The target is the lecithin retinol acyltransferase-like protein of Branchiostoma floridae.

Target sequence: MDPSDVRRNNEDAVAECEKGDLIEFPRKKFGGSVSHWAAYVGRGRVIHFTGENKMSAKIQEDRFWDVVGDSVAIINNYLDGEKDVPPREKIVENARSKLGTTGYDAARNNCEHFATWCRYGVKWSQQVC

Starting nanobody, numbered sequentially along the chain: QVQLVESGGSLVQPGGSLRLSCAASGRTDYLRVMGWFRQAPGKEREFVAAIALRGGTPNYADSAKGRFTLSRDNTKNTVYLQMNSLKPDDTAVYYCAAKLLIKGIGEADRYLYWGQGTQVTVSS

Co-folded model of the target and the binder:
């Protein structure tokens, strides 16, 4: 996949994204089978559970373009058909309420659990492993 | 990673019909749009038809409206282009394409995944 096509996809994703949308970032460095997840909070920014290693991860706010790296960004609200979705401002409030929170089990699944909790009020994972 | 494979391209007489198929494989659950573009010799690739995969209605280029019908089978991750009343001007390589976002459904440079193409020739 051409890097310019990836960047164009990501420009469209951030332009199409609305507050409270969940964004999935498939990561190539683990063979593409592992995704990172974030909640979009507007103005090109996301809140997500992340860190340099699983022991030091925390919930923080970062710019979309600092998070996406070489991944394609996927807007993926996959539980919208199954769970109630609160107003978009409430989803953002949920995400902000957890800023700075830390935890030992900051595995990739925990980033998805955080994101789904923000939008749906429950922690879900598609079980990548 | 998504792979797209077209089939069904052939030589047909003017006024004839063809059905093209495009099967998607790999991580297809994230695809949002699938569709068809075509490229005639000496021309730029042009939009033919596409559909948003979650409850969408097909979109057609003006040249395809009324003659071509786009349909899908989500159980097989496959889209079909039924082409009727074919004209010599429809002669082209037809490419299946897919993208992850709805925006720019008719714009080729917004599509991430492309098939190898299947030749359609309309000639007497």
């Amino acid at each position: 996949m051409d890097p310019s096509d990836v960047r164009r996809n990501n420009e469209d994703a951030v332009a199409e994204c609305e507050k409270g949308d969940l964004i999935e970032f498939p990561r190539k460095k683990f063979g593409g089978s592992v995704s990172h997840w974030a909640a979009y909070v507007g103005r090109g920014r996301v809140i997500h559970f992340t860190g340099e290693n699983k022991m030091s991860a925390k919930i923080q706010e970062d710019r979309f373009w600092d998070v996406v790296g070489d991944s394609v960004a996927i807007i993926n609200n996959y539980l919208d058909g199954e769970k109630d979705v609160p107003p978009r401002e409430k989803i953002v409030e949920n995400a902000r309420s957890k800023l700075g929170t830390t935890g030992y089990d900051a595995a990739r699944n925990n980033c998805e659990h955080f994101a789904t909790w923000c939008r749906y009020g429950v922690k879900w994972s598609q079980q990548v492993c | 990673q998504v792979q797209l494979v077209e089939s069904g391209g052939s030589l047909v007489q003017p006024g004839g019909s063809l059905r093209l198929s495009c099967a998607a494989s790999g991580r297809t659950d994230y695809l949002r749009v699938m569709g068809w573009f075509r490229q005639a010799p000496g021309k730029e690739r042009e939009f033919v038809a596409a559909i948003a995969l979650r409850g969408g209605t097909p979109n057609y280029a003006d040249s395809a409206k009324g003659r071509f019908t786009l349909s899908r089978d989500n159980t097989k991750n496959t889209v079909y282009l039924q082409m009727n009343s074919l004209k010599p001007d429809d002669t082209a390589v037809y490419y299946c394409a897919a993208k992850l976002l709805i925006k720019g459904i008719g714009e080729a440079d917004r599509y991430l995944y492309w098939g190898q193409g299947t030749q359609v020739t309309v000639s007497s």

All structures here, and the effect of every substitution on binding, are computed predictions rather than measurements.

The first mutant combines R27P in CDR1 with L100M in CDR3, and its predicted binding is impaired. In the starting nanobody, Arg27 forms a salt bridge with target Glu24 and a hydrogen bond to the backbone of target Gly32, while Leu100 rests against target Val72. The mutant cannot be placed reliably on the target. Proline could make neither of the arginine's side-chain interactions, a plausible cause, although the methionine may contribute. The starting design remains the template, the best sequence so far and the one from which the next mutant is made.

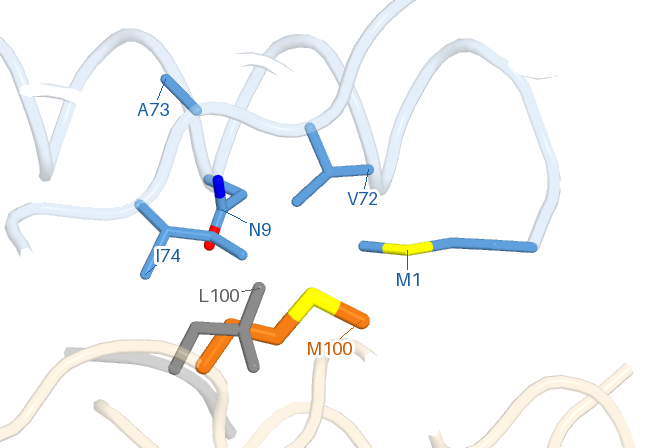
L100M near target Asn9, Val72 and Ile74, with the old side chain in gray, the new one in orange and target residues in blue. Here and below, any dashes link polar atoms that lie close in one sampled model; the description keeps to bonds found in a majority of the models.

Given D109E and L112R, both in CDR3, binding is expected to diminish. Binder Asp109 lies against target Arg8, holding it through a salt bridge and a backbone hydrogen bond, and binder Leu112 touches target Met1, Asp5 and Asn9. No dependable complex emerges for the mutant. Glutamate keeps the charge but moves it outward, and arginine puts a long, charged chain where a hydrophobic one fitted; either could spoil the fit. Neither is kept.

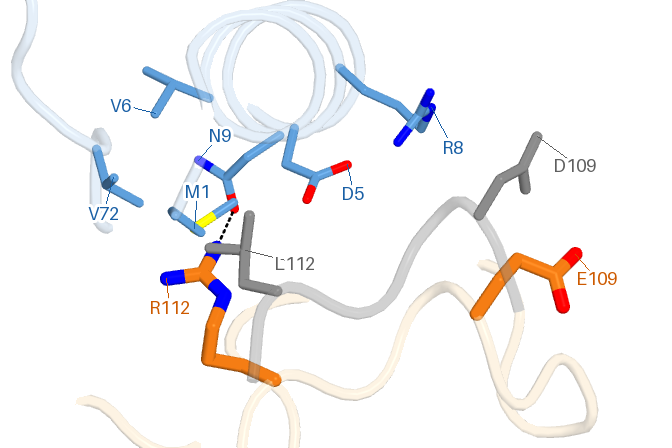
D109E and L112R beside target Met1, Asp5, Arg8 and Asn9.

It seems from the prediction that L112I, placed alone in the template, is unfavorable to binding. The leucine's contacts with target Met1, Asp5 and Asn9 give way to an uncertain binding position. Isoleucine has the same size and similar hydrophobicity but branches closer to the backbone, which suggests that this site reads side-chain shape. Leu112 stays.

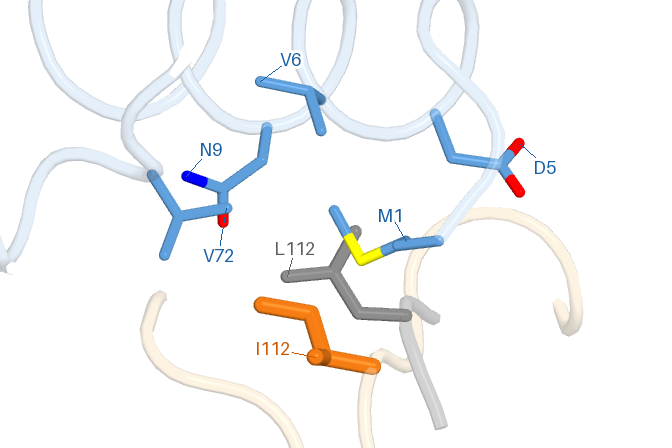
L112I among target Met1, Asp5, Val6, Asn9 and Val72.

Set against the template, the CDR3 mutant L101T is predicted to bind far more tightly. Leu101 touches target Asn9, Asp12, Ala13, Glu16 and Ile75, whereas Thr101 touches just Asp12, Ala13 and Glu16, neighbors on one face of a helix. A short side chain bearing both a methyl and a hydroxyl group may suit an alanine flanked by acids better than a bulky hydrocarbon does. The gain comes even though binder Tyr30 loses its hydrogen bond and packing with target Glu24, so more contacts need not mean a better design. This mutant becomes the template.

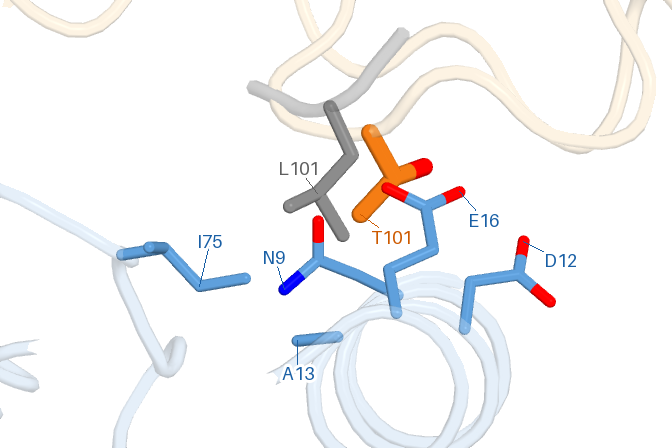
L101T with target Asn9, Asp12, Ala13, Glu16 and Ile75.

Should R32Y and T101N be made, recognition of the target is expected to deteriorate sharply. In the template, Arg32 of CDR1 only grazes target Ile75, while Thr101 sits against target Asp12, Ala13 and Glu16. The mutant has no well-defined binding mode. Asparagine is small and polar but lacks threonine's methyl group, which may matter here, although its effect cannot be separated from that of the new aromatic ring. Both substitutions are dropped.

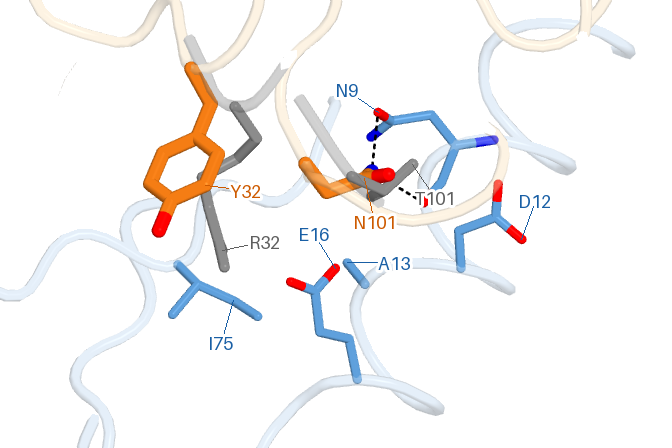
R32Y and T101N near target Asp12, Ala13, Glu16 and Ile75.

In terms of predicted binding, the mutant carrying R27L and L100S is severely impaired. The template's Arg27 pairs with target Glu24, and its Leu100 now leans on target Asn9. The mutant's contacts cannot be assigned with confidence, but leucine cannot form the salt bridge and serine offers little surface for packing. Either loss could account for the result, and the template is unchanged.

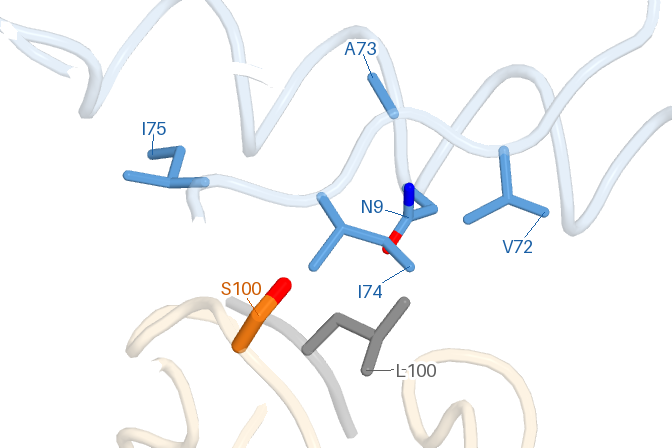
L100S beside target Asn9 and the loop from Val72 to Ile75.

Given T101M alone, the model expects greatly diminished binding. Threonine's seat on target Asp12, Ala13 and Glu16 is replaced by no convincing arrangement of the two proteins. Methionine, like the original leucine, is larger and more hydrophobic than threonine, so both comparisons suggest that this helix face prefers a compact, partly polar partner. Thr101 is retained.

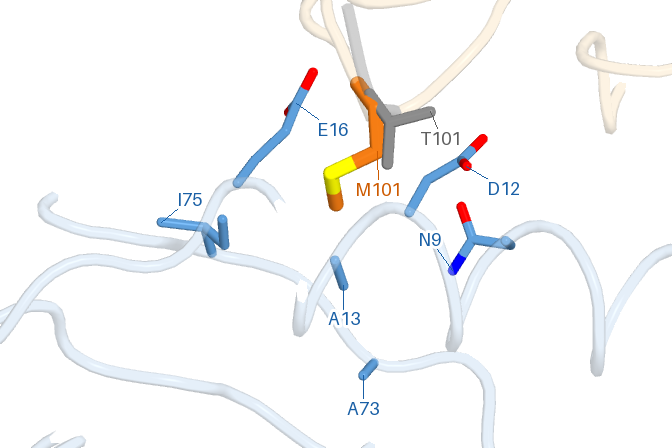
T101M with target Asn9, Asp12, Ala13 and Glu16.

Placed together in the template, T101K and I102Y appear strongly unfavorable to predicted binding. Beforehand, binder Thr101 lies on the helix and Ile102 makes a backbone hydrogen bond with target Glu16; afterward, the nanobody finds no settled position. Lysine might seem a natural partner for target Asp12 and Glu16, but its length may outweigh its charge at such close quarters. The bulky tyrosine could also be responsible. Neither is carried forward.

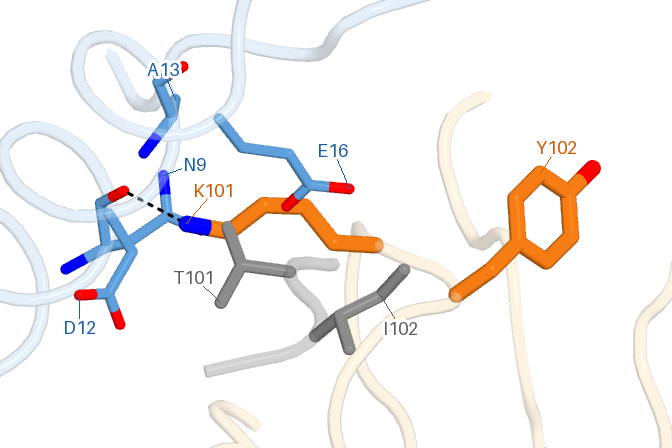
T101K and I102Y alongside target Asn9, Asp12, Ala13 and Glu16.

Compared with the template, the mutant with Y30R and T101N is predicted to bind more weakly. In CDR1, Tyr30 contacts target Ile74; Arg30 keeps that contact, reaches target Pro26, forms a salt bridge with Glu24 and hydrogen-bonds to Ser35. Binder Asn101 trades threonine's packing on target Asp12, Ala13 and Glu16 for a hydrogen bond to Asn9. Binder Leu100 and Lys103 gain contact with target Ile74 and Asp12, respectively, while binder Tyr113 leaves target Met1. The new interactions apparently fail to repay what is lost, and the template stands.

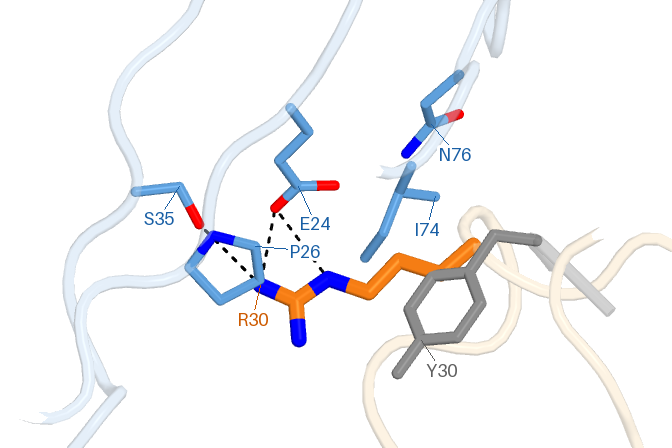
Y30R near target Glu24, Pro26, Ser35 and Ile74.

If D29Y and T101D are introduced, modelled recognition of the target deteriorates greatly. Binder Asp29 only brushes target Asn76 and Gln126, whereas Thr101 lies directly against the acidic helix face. The mutant yields no trustworthy complex. A carboxylate at position 101 would probably be repelled by target Asp12 and Glu16, though a cost from the tyrosine cannot be excluded. Both are discarded.

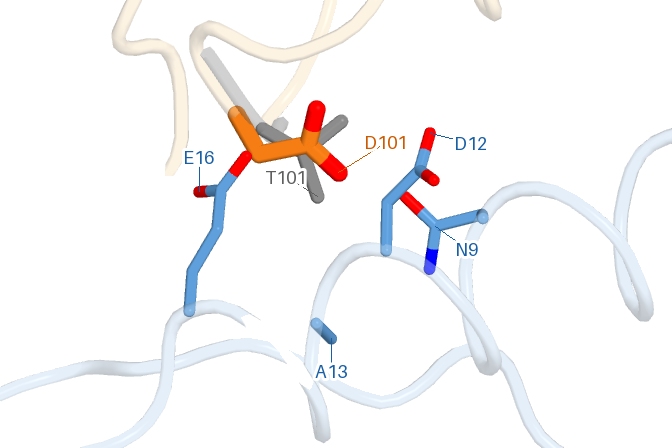
T101D, laid onto the template's pose, with target Asn9, Asp12, Ala13 and Glu16.

For the mutant combining G55S and I102K, predicted binding is improved. Position 55, in CDR2, makes no lasting contact with the target as either glycine or serine. Lys102 preserves the backbone hydrogen bond that Ile102 makes with target Glu16 and also settles against that residue. A flexible, positive side chain beside a glutamate is a reasonable explanation, but no salt bridge is seen and neither substitution is tested alone. Both join Thr101 in the new template.

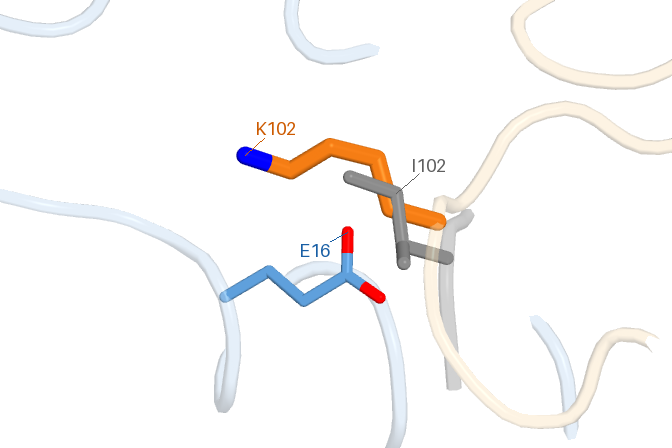
I102K next to target Glu16.

With Y30F and L112Q, expected binding is much diminished. Binder Phe30 keeps the tyrosine's contact with target Ile74 and adds Asn76. Binder Gln112 still touches target Met1, but exchanges leucine's packing against Asp5 and Asn9 for a hydrogen bond to Asn9. Nearby, binder Asp109, Arg110 and Tyr113 lose their packing with target Arg8, Asp12 and Met1, respectively, and Asp109 comes close to the like-charged target Asp5. Although binder Leu100 and Lys103 gain contacts, the pattern suggests that a polar residue at 112 unsettles this end of CDR3; the missing hydroxyl at 30 may also count. The pair is not kept.

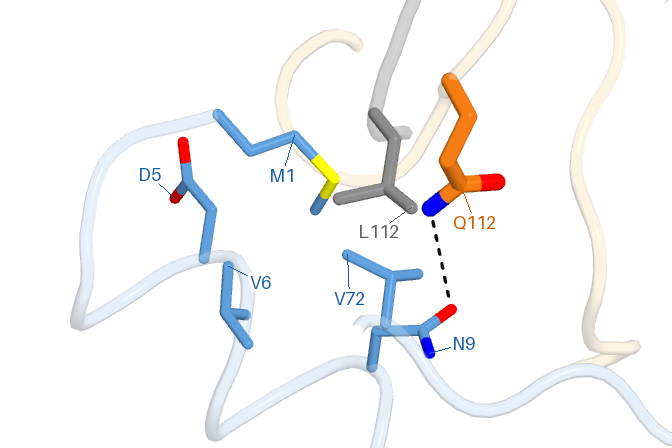
L112Q among target Met1, Asp5, Val6, Asn9 and Val72.

On its own in the template, L100Y seems unfavorable to computed binding. Leu100 here only skims target Asn9, Val72, Ala73 and Ile74. The tyrosine ring makes firmer contact with target Val72 and Ile74, and binder Tyr30 gains contact with target Tyr78. These contacts do not explain the decline. The template keeps its leucine.

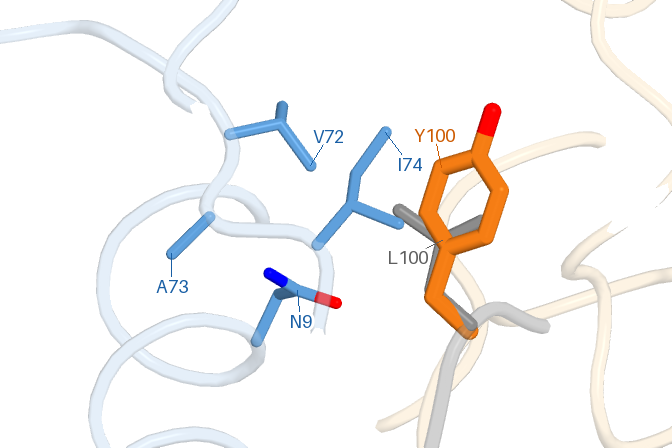
L100Y beside target Asn9, Val72, Ala73 and Ile74.

The mutant with R54K and G106L and the template are predicted to bind about equally well. Neither position 54 in CDR2 nor position 106 in CDR3 engages the target consistently, before or after substitution. That probably explains why even the large step from glycine to leucine is tolerated. With no clear gain, the template remains as it is.

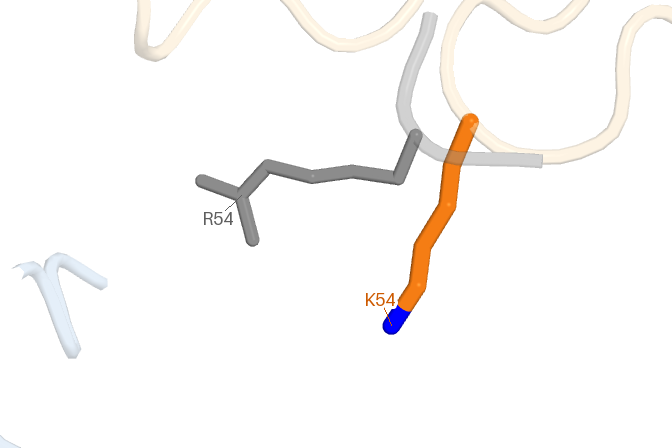
R54K, with no target residue close enough to be drawn.

Should R27H be made, recognition of the target is predicted to deteriorate steeply. Binder Arg27 forms a salt bridge with target Glu24, whereas His27 makes only glancing contact with target Ser33. Binder Tyr30 regains its hydrogen bond and packing with Glu24, but this does not compensate. Histidine is shorter and mostly uncharged at neutral pH, so this single substitution points to a need for arginine's reach and charge, in agreement with the earlier mutants containing proline or leucine here. Arg27 stays.

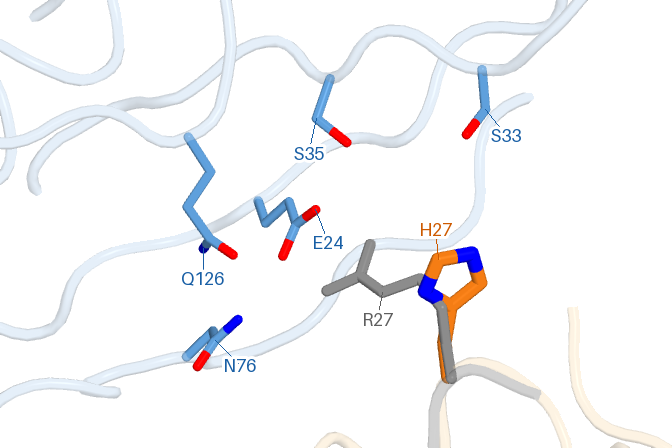
R27H near target Glu24, Ser33 and Ser35.

As for the mutant with D29N and D109N, its predicted binding is improved. Binder Asp29 has no persistent contact in the template, and Asn29 lightly touches target Asn76 and Tyr78. Binder Asn109 gives up the aspartate's salt bridge with target Arg8, yet still lies against that residue and makes a backbone hydrogen bond to it. Both substitutions remove negative charge while preserving size, which may suit a target surface bearing Asp5, Asp12, Glu16 and Glu24. Their contributions cannot be separated, and both are kept.

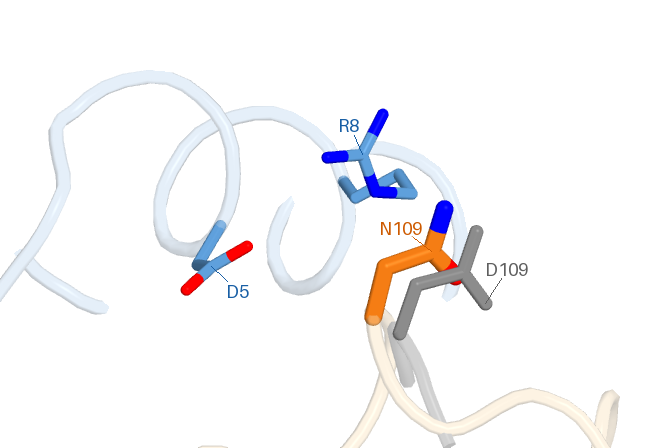
D109N with target Asp5 and Arg8.

The best design overall therefore carries D29N, G55S, L101T, I102K and D109N. It is predicted to bind far better than the starting nanobody, although confidence in its modelled interface is only moderate.

Final sequence: QVQLVESGGSLVQPGGSLRLSCAASGRTNYLRVMGWFRQAPGKEREFVAAIALRSGTPNYADSAKGRFTLSRDNTKNTVYLQMNSLKPDDTAVYYCAAKLTKKGIGEANRYLYWGQGTQVTVSS

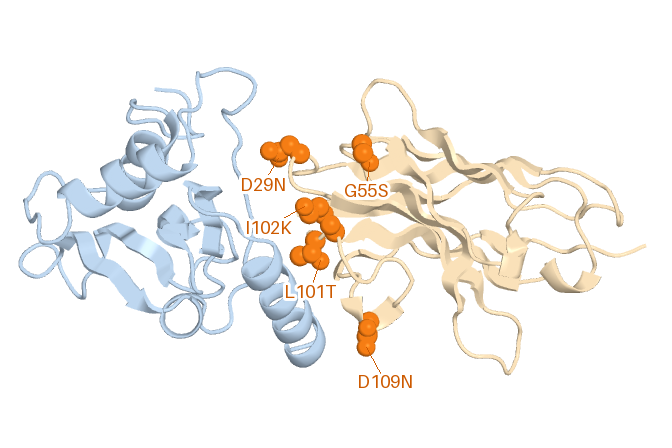
The whole final complex, with the target in pale blue, the binder in pale orange and side chains that differ from the start as orange spheres.

For this target, the predictions favor a CDR3 fitted closely to the largely acidic helical surface from Asp5 to Glu16. The clearest preference is for compact, partly polar threonine at binder position 101, against target Asp12 and Ala13. Leucine is preferred at 112, over target Met1, Asp5, Asn9 and Val72, where even isoleucine falls short. In CDR1, the predictions favor arginine at 27 for its salt bridge with target Glu24, accompanied by Tyr30 on target Ile74.

Around these positions, binder Lys102 and Lys103 meet target Glu16 through packing and backbone hydrogen bonds, Asn109 holds target Arg8, Arg110 pairs with target Asp12, and Tyr113 covers target Met1. A less acidic, more basic binder appears to be favored, though that evidence comes from paired substitutions. The predictions argue against larger hydrophobic residues at 101, tyrosine at 100, and replacing Arg27 or Leu112. They also cast doubt on asparagine or a charged residue at 101, each tried only alongside another substitution.